Interviewer: The target is small ribosomal subunit protein uS17 from Bifidobacterium adolescentis: MAEERNFRKVRRGYVVSDKMDKTISVELEQRSTHPLYGKVVRSTRTVKVHDEHNEAHIGDLVSIMETRPLSKTKRWRLDSIIERAK

The starting binder is an antibody Fv: VH: QVQLQETGGGLVQPGGSMKISCVTSGFTFSTYSMSWVRQSPGKGLEWVAEIKSKYDSYTTYYAPSVKGRFTVSRDDSQNMVYLQMNNLRAEDTGIYYCAQQRNRDYALQYWGQGTTVTVSS VL: DIVLTQTPLTLPVSPGQRATISCRASQSVVKDGMTILNWYQQKPGQPPKLLVHADFTLASGVPARFSGSGSGTDFTLTIHPVEPEDFATYYCQQSFAIVLTFGGGTKLEIK

The two are predicted to dock like this:
């Protein structure tokens, strides 16, 4: 059996902060199933994302990719800018 | 505009060594994995080596046919990828391409024009 | 290593017709529902050019007359209608395994 490659998680979200050098904050939607009622529950969280060339700005819709830890809080990197803010 | 250009190929004797290089431009080099692929009339296309970006700790992979003889490396400050080839054999003869890999699915998205390596007495 | 077997070796077609190129993998190249099989076009004196990547996605700038399909271990590149610029050699390639491998190629020739 050939040894498989790892495929990193990819997520989409809006940039909510771009104040730091090479770092943006991106808001992600999370979905879970309520343990008692079985309904889908949606919530949000914000993750720190590495933006090597400061390409993304507040309001942009971006694709981000999971990466090895770059700092204590930064575990994502910018994959692409899907849509620029108006 | 994405550009990749290989250099350093030529004639080398069996058992010899050679280092080939690839200079890139038009994309954020430090964020992409890079591969070397060779092509010969007898073997077709053969993936040779890969070096991942800093986001995967510059991890390297090698084809079984070259493991232990070839070393891939990169210099992100110069947008360069290198292939050091030692103990060369006749079956290493071919056109060597460098290629940018897609981060999501590892497909070889952009290729250079290639440099020819000939291993002959 | 994952062996990719392409058929036919040579495919004569006339412009305007359909070309169907097969690639068979020695094991599955599907991970978490994603098919990790790529297709390249190569013309003489040129490097390969990416046509199709994971989940049969057309690469940027590739015309809609190209399409990939298949399942598990059996994959197909379809060109319809074949245009004069499509006569070239086509390779499948898997990125599922650490060791990347290519098919032997299919030469699309004018009939």
């Amino acid at each position: 059996m050939a040894e498989e490659r790892n495929f990193r998680k990819v997520r989409r979200g809006y940039v909510v902060s771009d104040k730091m050098d090479k770092t943006i904050s991106v808001e992600l939607e999370q979905r879970s199933t309520h343990p008692l009622y079985g309904k889908v529950v949606r919530s949000t969280r914000t993750v720190k994302v590495h933006d090597e060339h400061n390409e993304a700005h507040i309001g942009d819709l971006v694709s981000i990719m999971e990466t090895r830890p770059l700092s204590k809080t930064k575990r994502w990197r910018l994959d692409s800018i899907i849509e620029r803010a108006k | 505009q994405v550009q990749l250009q290989e250099t350093g190929g030529g004639l080398v004797q069996p058992g010899g060594s050679m280092k080939i290089s690839c200079v890139t431009s038009g994309f954020t080099f430090s964020t992409y994995s890079m591969s070397w692929v060779r092509q010969s009339p007898g073997k077709g296309l053969e993936w040779v080596a890969e070096i991942k970006s800093k986001y995967d700790s510059y991890t390297t992979y090698y084809a079984p046919s070259v493991k232990g003889r070839f070393t891939v490396s990169r210099d992100d400050s110069q947008n360069m990828v290198y292939l050091q080839m030692n103990n060369l054999r006749a079956e290493d003869t071919g056109i060597y391409y460098c290629a940018q890999q897609r981060n999501r699915d590892y497909a070889l998205q952009y290729w250079g024009q290639g440099t020819t390596v000939t291993v002959s007495s | 290593d994952i062996v990719l077997t392409q058929t036919p070796l040579t495919l004569p077609v006339s412009p305007g017709q359909r070309a169907t190129i097969s690639c068979r993998a020695s094991q599955s190249v599907v991970k978490d529902g994603m098919t990790i099989l790529n297709w390249y076009q190569q013309k003489p004196g040129q490097p390969p050019k990416l046509l199709v990547h994971a989940d049969f996605t057309l690469a940027s700038g590739v015309p809609a007359r190209f399409s990939g399909s298949g399942s598990g271990t059996d994959f197909t590149l379809t060109i319809h209608p074949v245009e004069p610029e499509d006569f070239a050699t086509y390779y499948c390639q898997q990125s599922f395994a650490i060791v990347l491998t290519f098919g032997g190629g299919t030469k699309l020739e004018i009939k």

How does it sit?

Designer: The light chain (LC) holds the target's N-terminal stretch, A2 to F7, helped by the heavy chain (HC). The HC loops also cover a patch including target H50, M65, R68, L70 and R77. Numbering is sequential along each chain. Every structure and outcome here is computed, and none is measured.

Interviewer: LC I98 in CDR-L3 packs against target E3 and R5, with backbone hydrogen bonds to both. Verdict on I98Y?

Designer: Predicted to be detrimental. Tyrosine keeps those contacts and adds target E4, but LC L100 loses R5. The ring may crowd its neighbors.

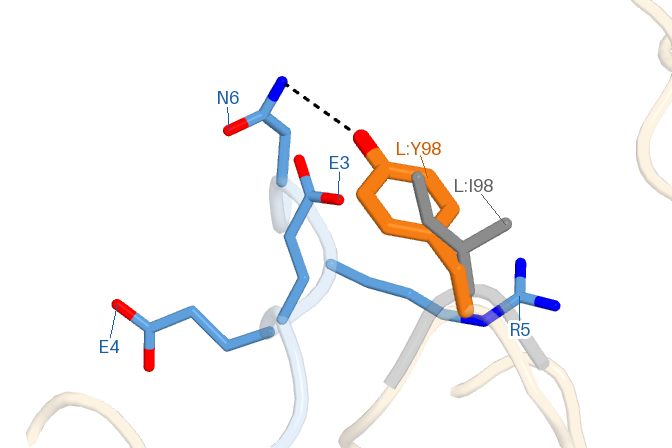
LC I98Y near target E3 to N6, with the old side chain gray, the new one orange and target residues blue. These views use one predicted model apiece and draw its polar contacts as dashes; the text goes by what most predictions agree on, which may be fewer bonds.

Interviewer: HC Y106 in CDR-H3 rests on target R5 and F7 and hydrogen-bonds to the N6 backbone. Does Y106E strengthen or weaken binding?

Designer: Neither, as predicted. Glutamate forms a salt bridge with R5 and still touches F7, perhaps offsetting the lost ring and hydrogen bond.

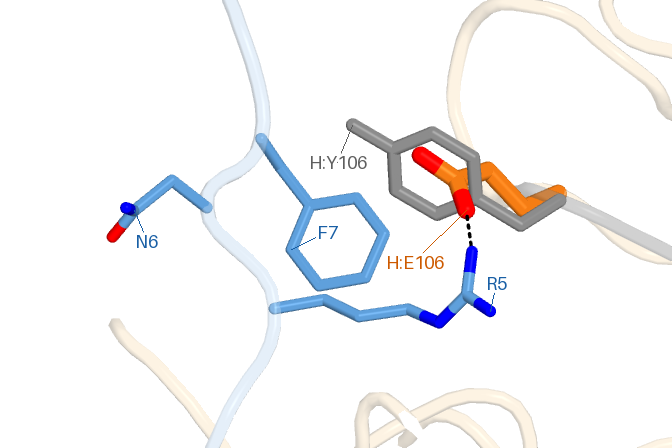
HC Y106E with target R5, N6 and F7.

Interviewer: LC S95 only grazes target R5 and F7. Is S95L an improvement or a regression?

Designer: A predicted regression. Leucine reaches R5, but HC Y106 loses its bond to target N6 and LC I2 leaves target A2. The added bulk probably displaces the target's N-terminal stretch.

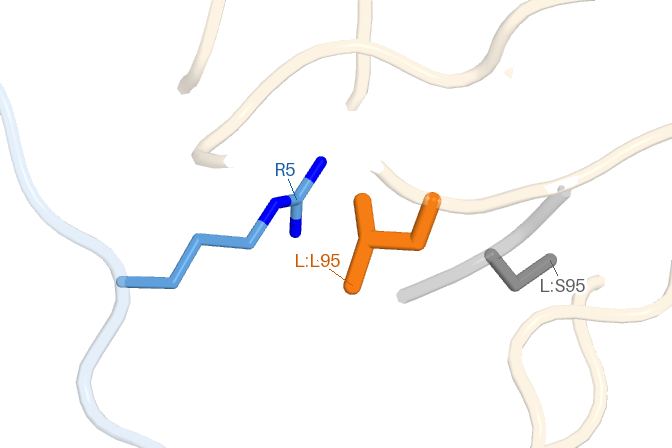
LC S95L near target R5, with the old binder overlaid on the new pose.

Interviewer: Y106F removes the HC hydroxyl beside target N6. Should that enhance or reduce affinity?

Designer: It is expected to do neither. The ring stays against R5 and F7, and the bond to N6 seems dispensable.

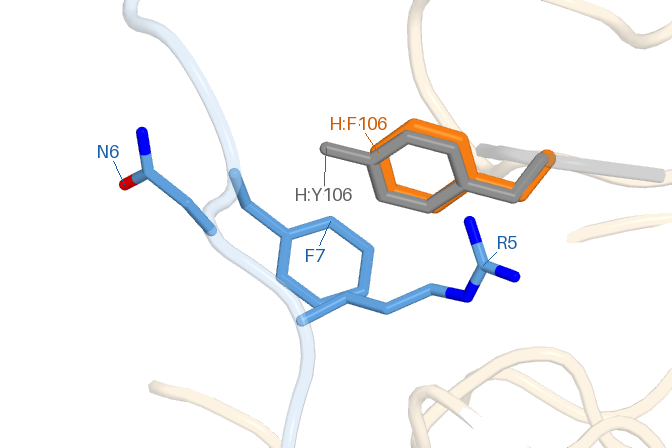
HC Y106F with target R5, N6 and F7.

Interviewer: LC K31 in CDR-L1 pairs with target E4, bonds to the R5 backbone and touches F7. Imagine only K31R changes. How does affinity compare?

Designer: It is comparable in the model. Arginine preserves all those interactions, so either long, positive side chain appears to serve.

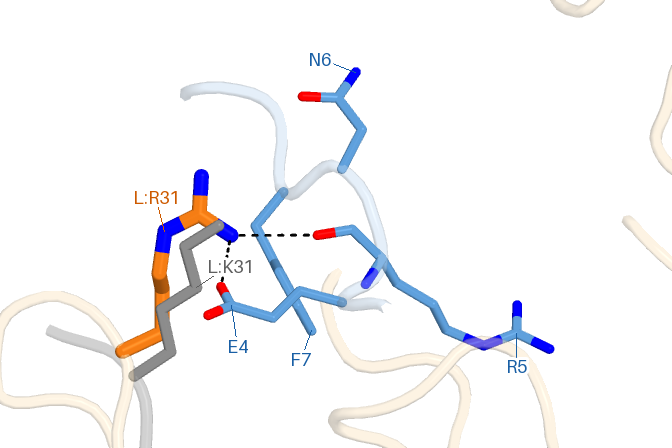
LC K31R with target E4 to F7.

Interviewer: And the verdict on HC Y106Q, replacing the ring against target R5 and F7?

Designer: Predicted neutral. Glutamine hardly reaches either residue, though new hydrogen bonds elsewhere, including LC K31 to target N6, may compensate.

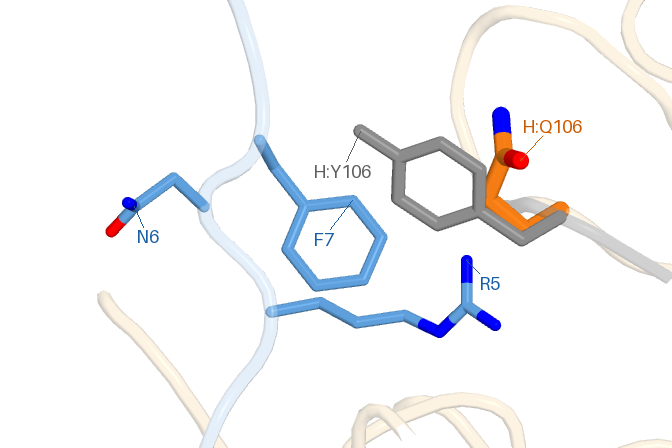
HC Y106Q with target R5, N6 and F7.

Interviewer: HC T31 in CDR-H1 has a backbone hydrogen bond with target R77. Does T31S strengthen or weaken binding?

Designer: It is predicted to strengthen it, and this becomes the working design. The R77 bond stays, HC N103 gains a bond to target D79, and HC S57 loses one to target R68. These contacts don't clearly explain the gain.

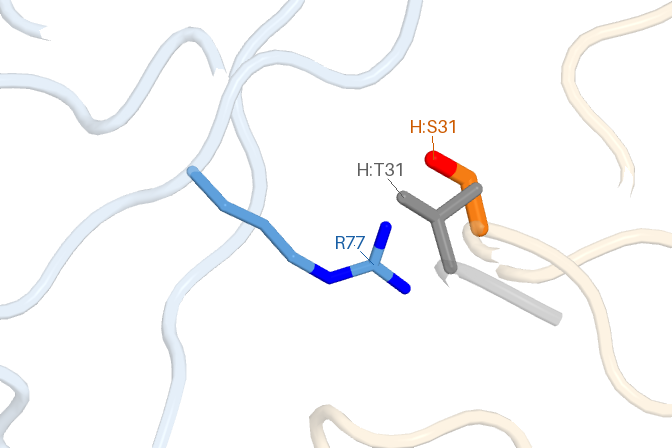
HC T31S with target R77.

Interviewer: HC D56 in CDR-H2 forms a salt bridge with target R8. Is D56P an improvement or a regression?

Designer: A large predicted regression. Proline rests against target R68, but the salt bridge goes, as does HC K54's backbone bond to R68. Lost charge and a constrained loop could both contribute.

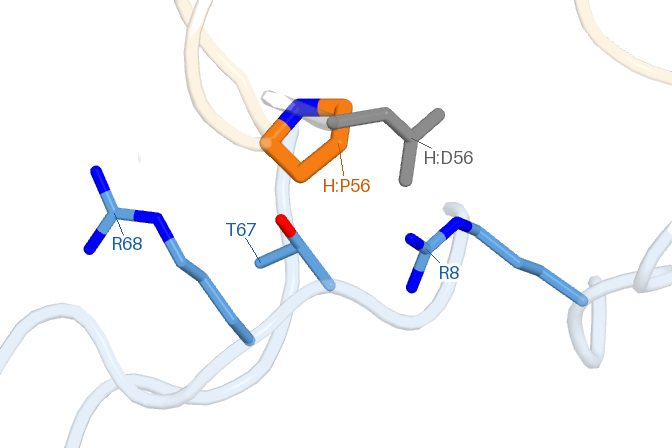
HC D56P with target R8, T67 and R68.

Interviewer: HC N103 in CDR-H3 touches target M65 and bonds to D79. Should N103Y enhance or reduce affinity?

Designer: It is expected to reduce it sharply. The modelled pose is too uncertain to read contacts from, though the ring may simply not fit.

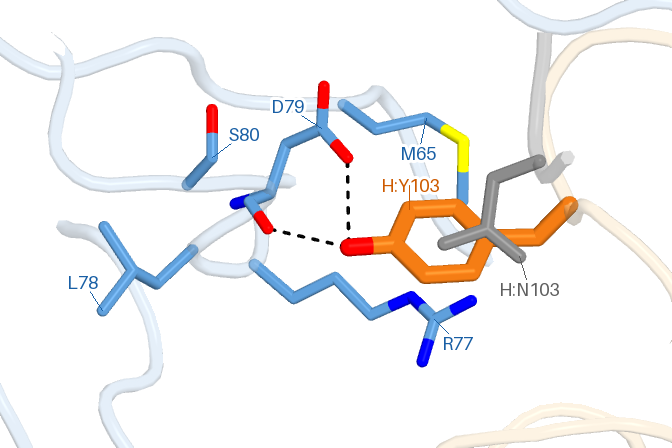
HC N103Y with target M65 and R77 to S80.

Interviewer: Suppose HC Y106L puts leucine against target R5 and F7. How does affinity compare?

Designer: The prediction is roughly unchanged. Leucine touches both without bonding to N6. With glutamate, phenylalanine and glutamine also tolerated, this position seems undemanding.

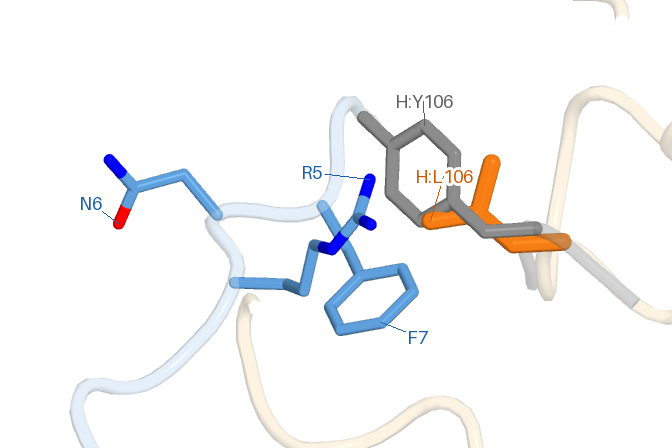
HC Y106L with target R5, N6 and F7.

Interviewer: HC K54 has a salt bridge with target E52 and a backbone bond to R68. Verdict on K54W?

Designer: Predicted to be beneficial, so it joins T31S in the working design. Tryptophan gives up the salt bridge, keeps the backbone bond and lies against target H50 and L70. HC R104 also gains target S63 and M65, while HC N103 loses D79. Covering that partly hydrophobic surface is probably worth more than an exposed charge pair.

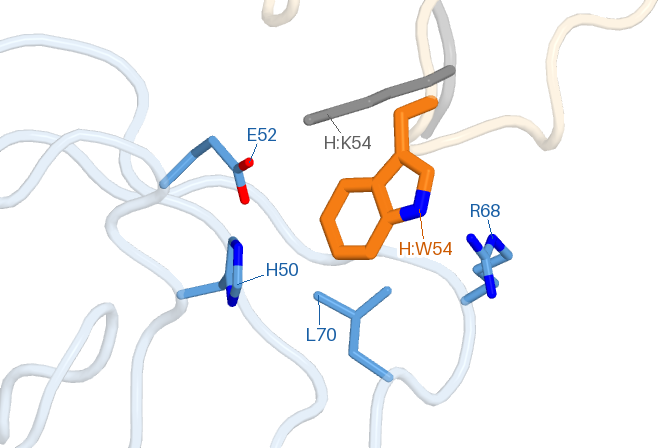
HC K54W with target H50, E52, R68 and L70.

Interviewer: HC N103 now just packs against target M65. Does N103D strengthen or weaken binding?

Designer: It is predicted to weaken it, despite keeping M65 and adding a salt bridge to target R77. A charge may be costly beside M65 and the acidic D79. Together with the tyrosine result, that suggests a preference for something small and neutral.

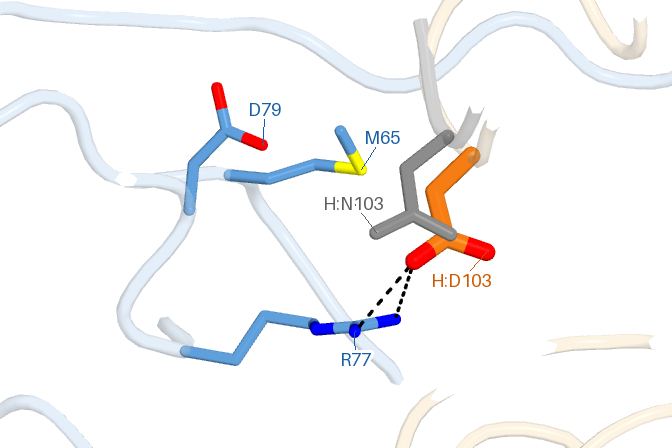
HC N103D with target M65, R77 and D79.

Interviewer: HC Y55 packs against target H50, L70 and R77, with backbone bonds to T67 and R68. Is Y55S an improvement or a regression?

Designer: A large regression in the model. Serine keeps the backbone bonds and hydrogen-bonds to R77, but no longer reaches H50 or L70. HC R104 also loses target S63 and D79. The ring likely anchors this region.

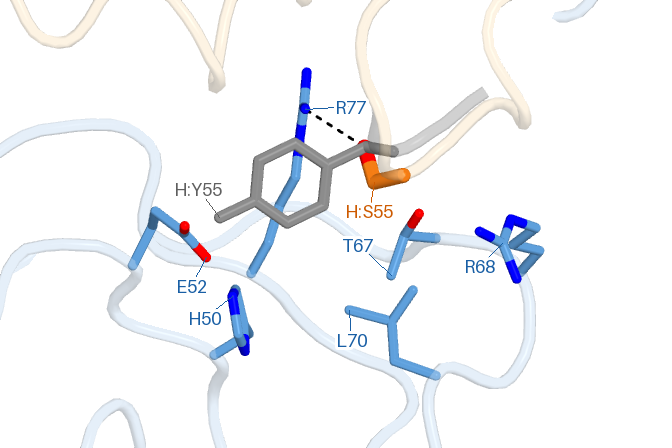
HC Y55S with target H50, E52, T67, R68, L70 and R77.

Interviewer: LC L100 sits against target R5. Should L100F enhance or reduce affinity?

Designer: Neither is expected. Phenylalanine also touches R5, which gains HC Y61 and loses its packing with LC I98. It looks like an even trade.

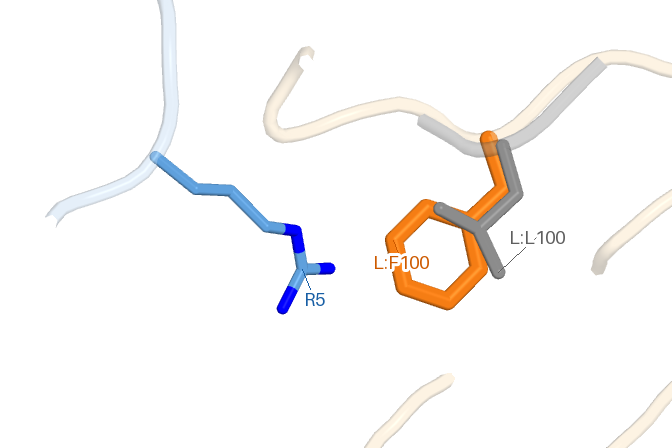
LC L100F with target R5.

Interviewer: Imagine HC Y55F, changing the residue against target H50, L70 and R77. How does affinity compare?

Designer: It is predicted to be similar. Phenylalanine keeps that packing and adds target T67, although the backbone bonds disappear. Set beside serine, this suggests the ring matters more than the hydrogen bonds.

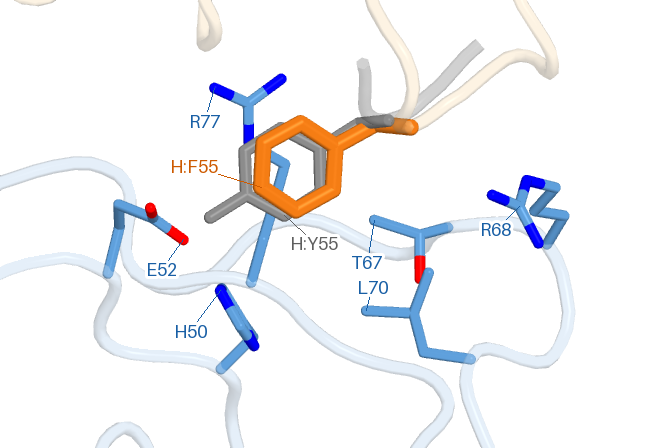
HC Y55F with target H50, E52, T67, R68, L70 and R77.

Interviewer: HC W54 covers target H50 and L70 and has a backbone bond to R68. Verdict on W54Y?

Designer: Predicted neutral, so tryptophan stays. Tyrosine loses H50 but keeps L70 and the R68 bond. An aromatic ring against L70 may be enough.

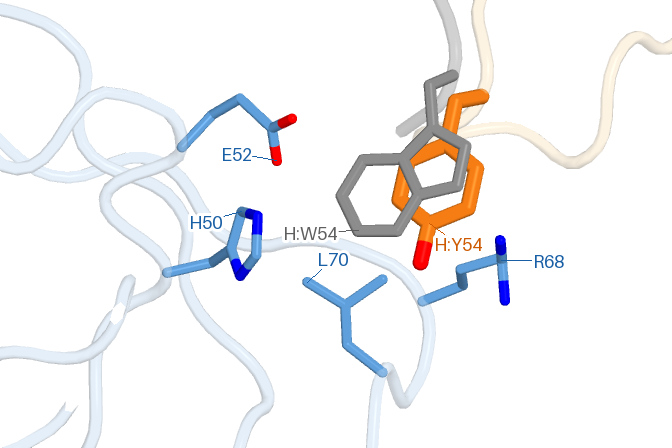
HC W54Y with target H50, E52, R68 and L70.

Interviewer: Which design comes out best overall?

Designer: The one carrying the substitutions HC T31S and K54W. It is predicted to bind far better than the start, with moderate confidence in the interface. Its sequence is: VH: QVQLQETGGGLVQPGGSMKISCVTSGFTFSSYSMSWVRQSPGKGLEWVAEIKSWYDSYTTYYAPSVKGRFTVSRDDSQNMVYLQMNNLRAEDTGIYYCAQQRNRDYALQYWGQGTTVTVSS VL: DIVLTQTPLTLPVSPGQRATISCRASQSVVKDGMTILNWYQQKPGQPPKLLVHADFTLASGVPARFSGSGSGTDFTLTIHPVEPEDFATYYCQQSFAIVLTFGGGTKLEIK

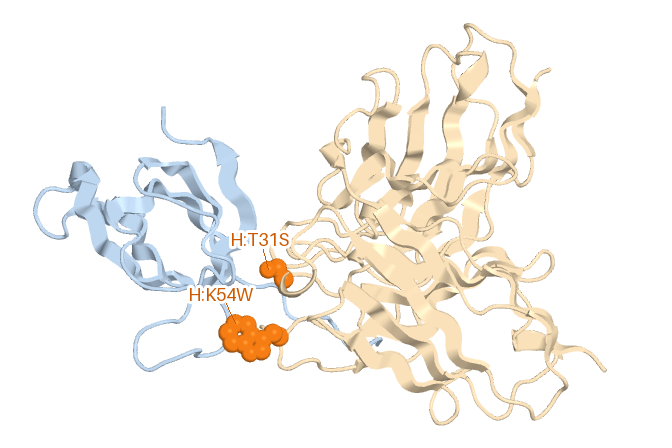
The final complex, with the target pale blue, the binder pale orange and the HC T31S and K54W side chains as orange spheres.

Interviewer: What does this target want from a binder?

Designer: The predictions favor aromatic rings at HC 54 and 55, over the target's H50, L70 and R77 patch. They favor keeping aspartate at HC 56 opposite target R8, small, neutral asparagine at HC 103 beside target M65, and serine over threonine at HC 31.

Along the target's N-terminal stretch, they favor retaining LC S95 and I98. Lysine or arginine suits LC 31 opposite target E4, leucine or phenylalanine suits LC 100, and HC 106 accepts varied side chains.

They argue against extra bulk at LC 95, LC 98 or HC 103, proline at HC 56, and losing the ring at HC 55. A new salt bridge is no guarantee either: neither HC Y106E nor N103D improves predicted binding.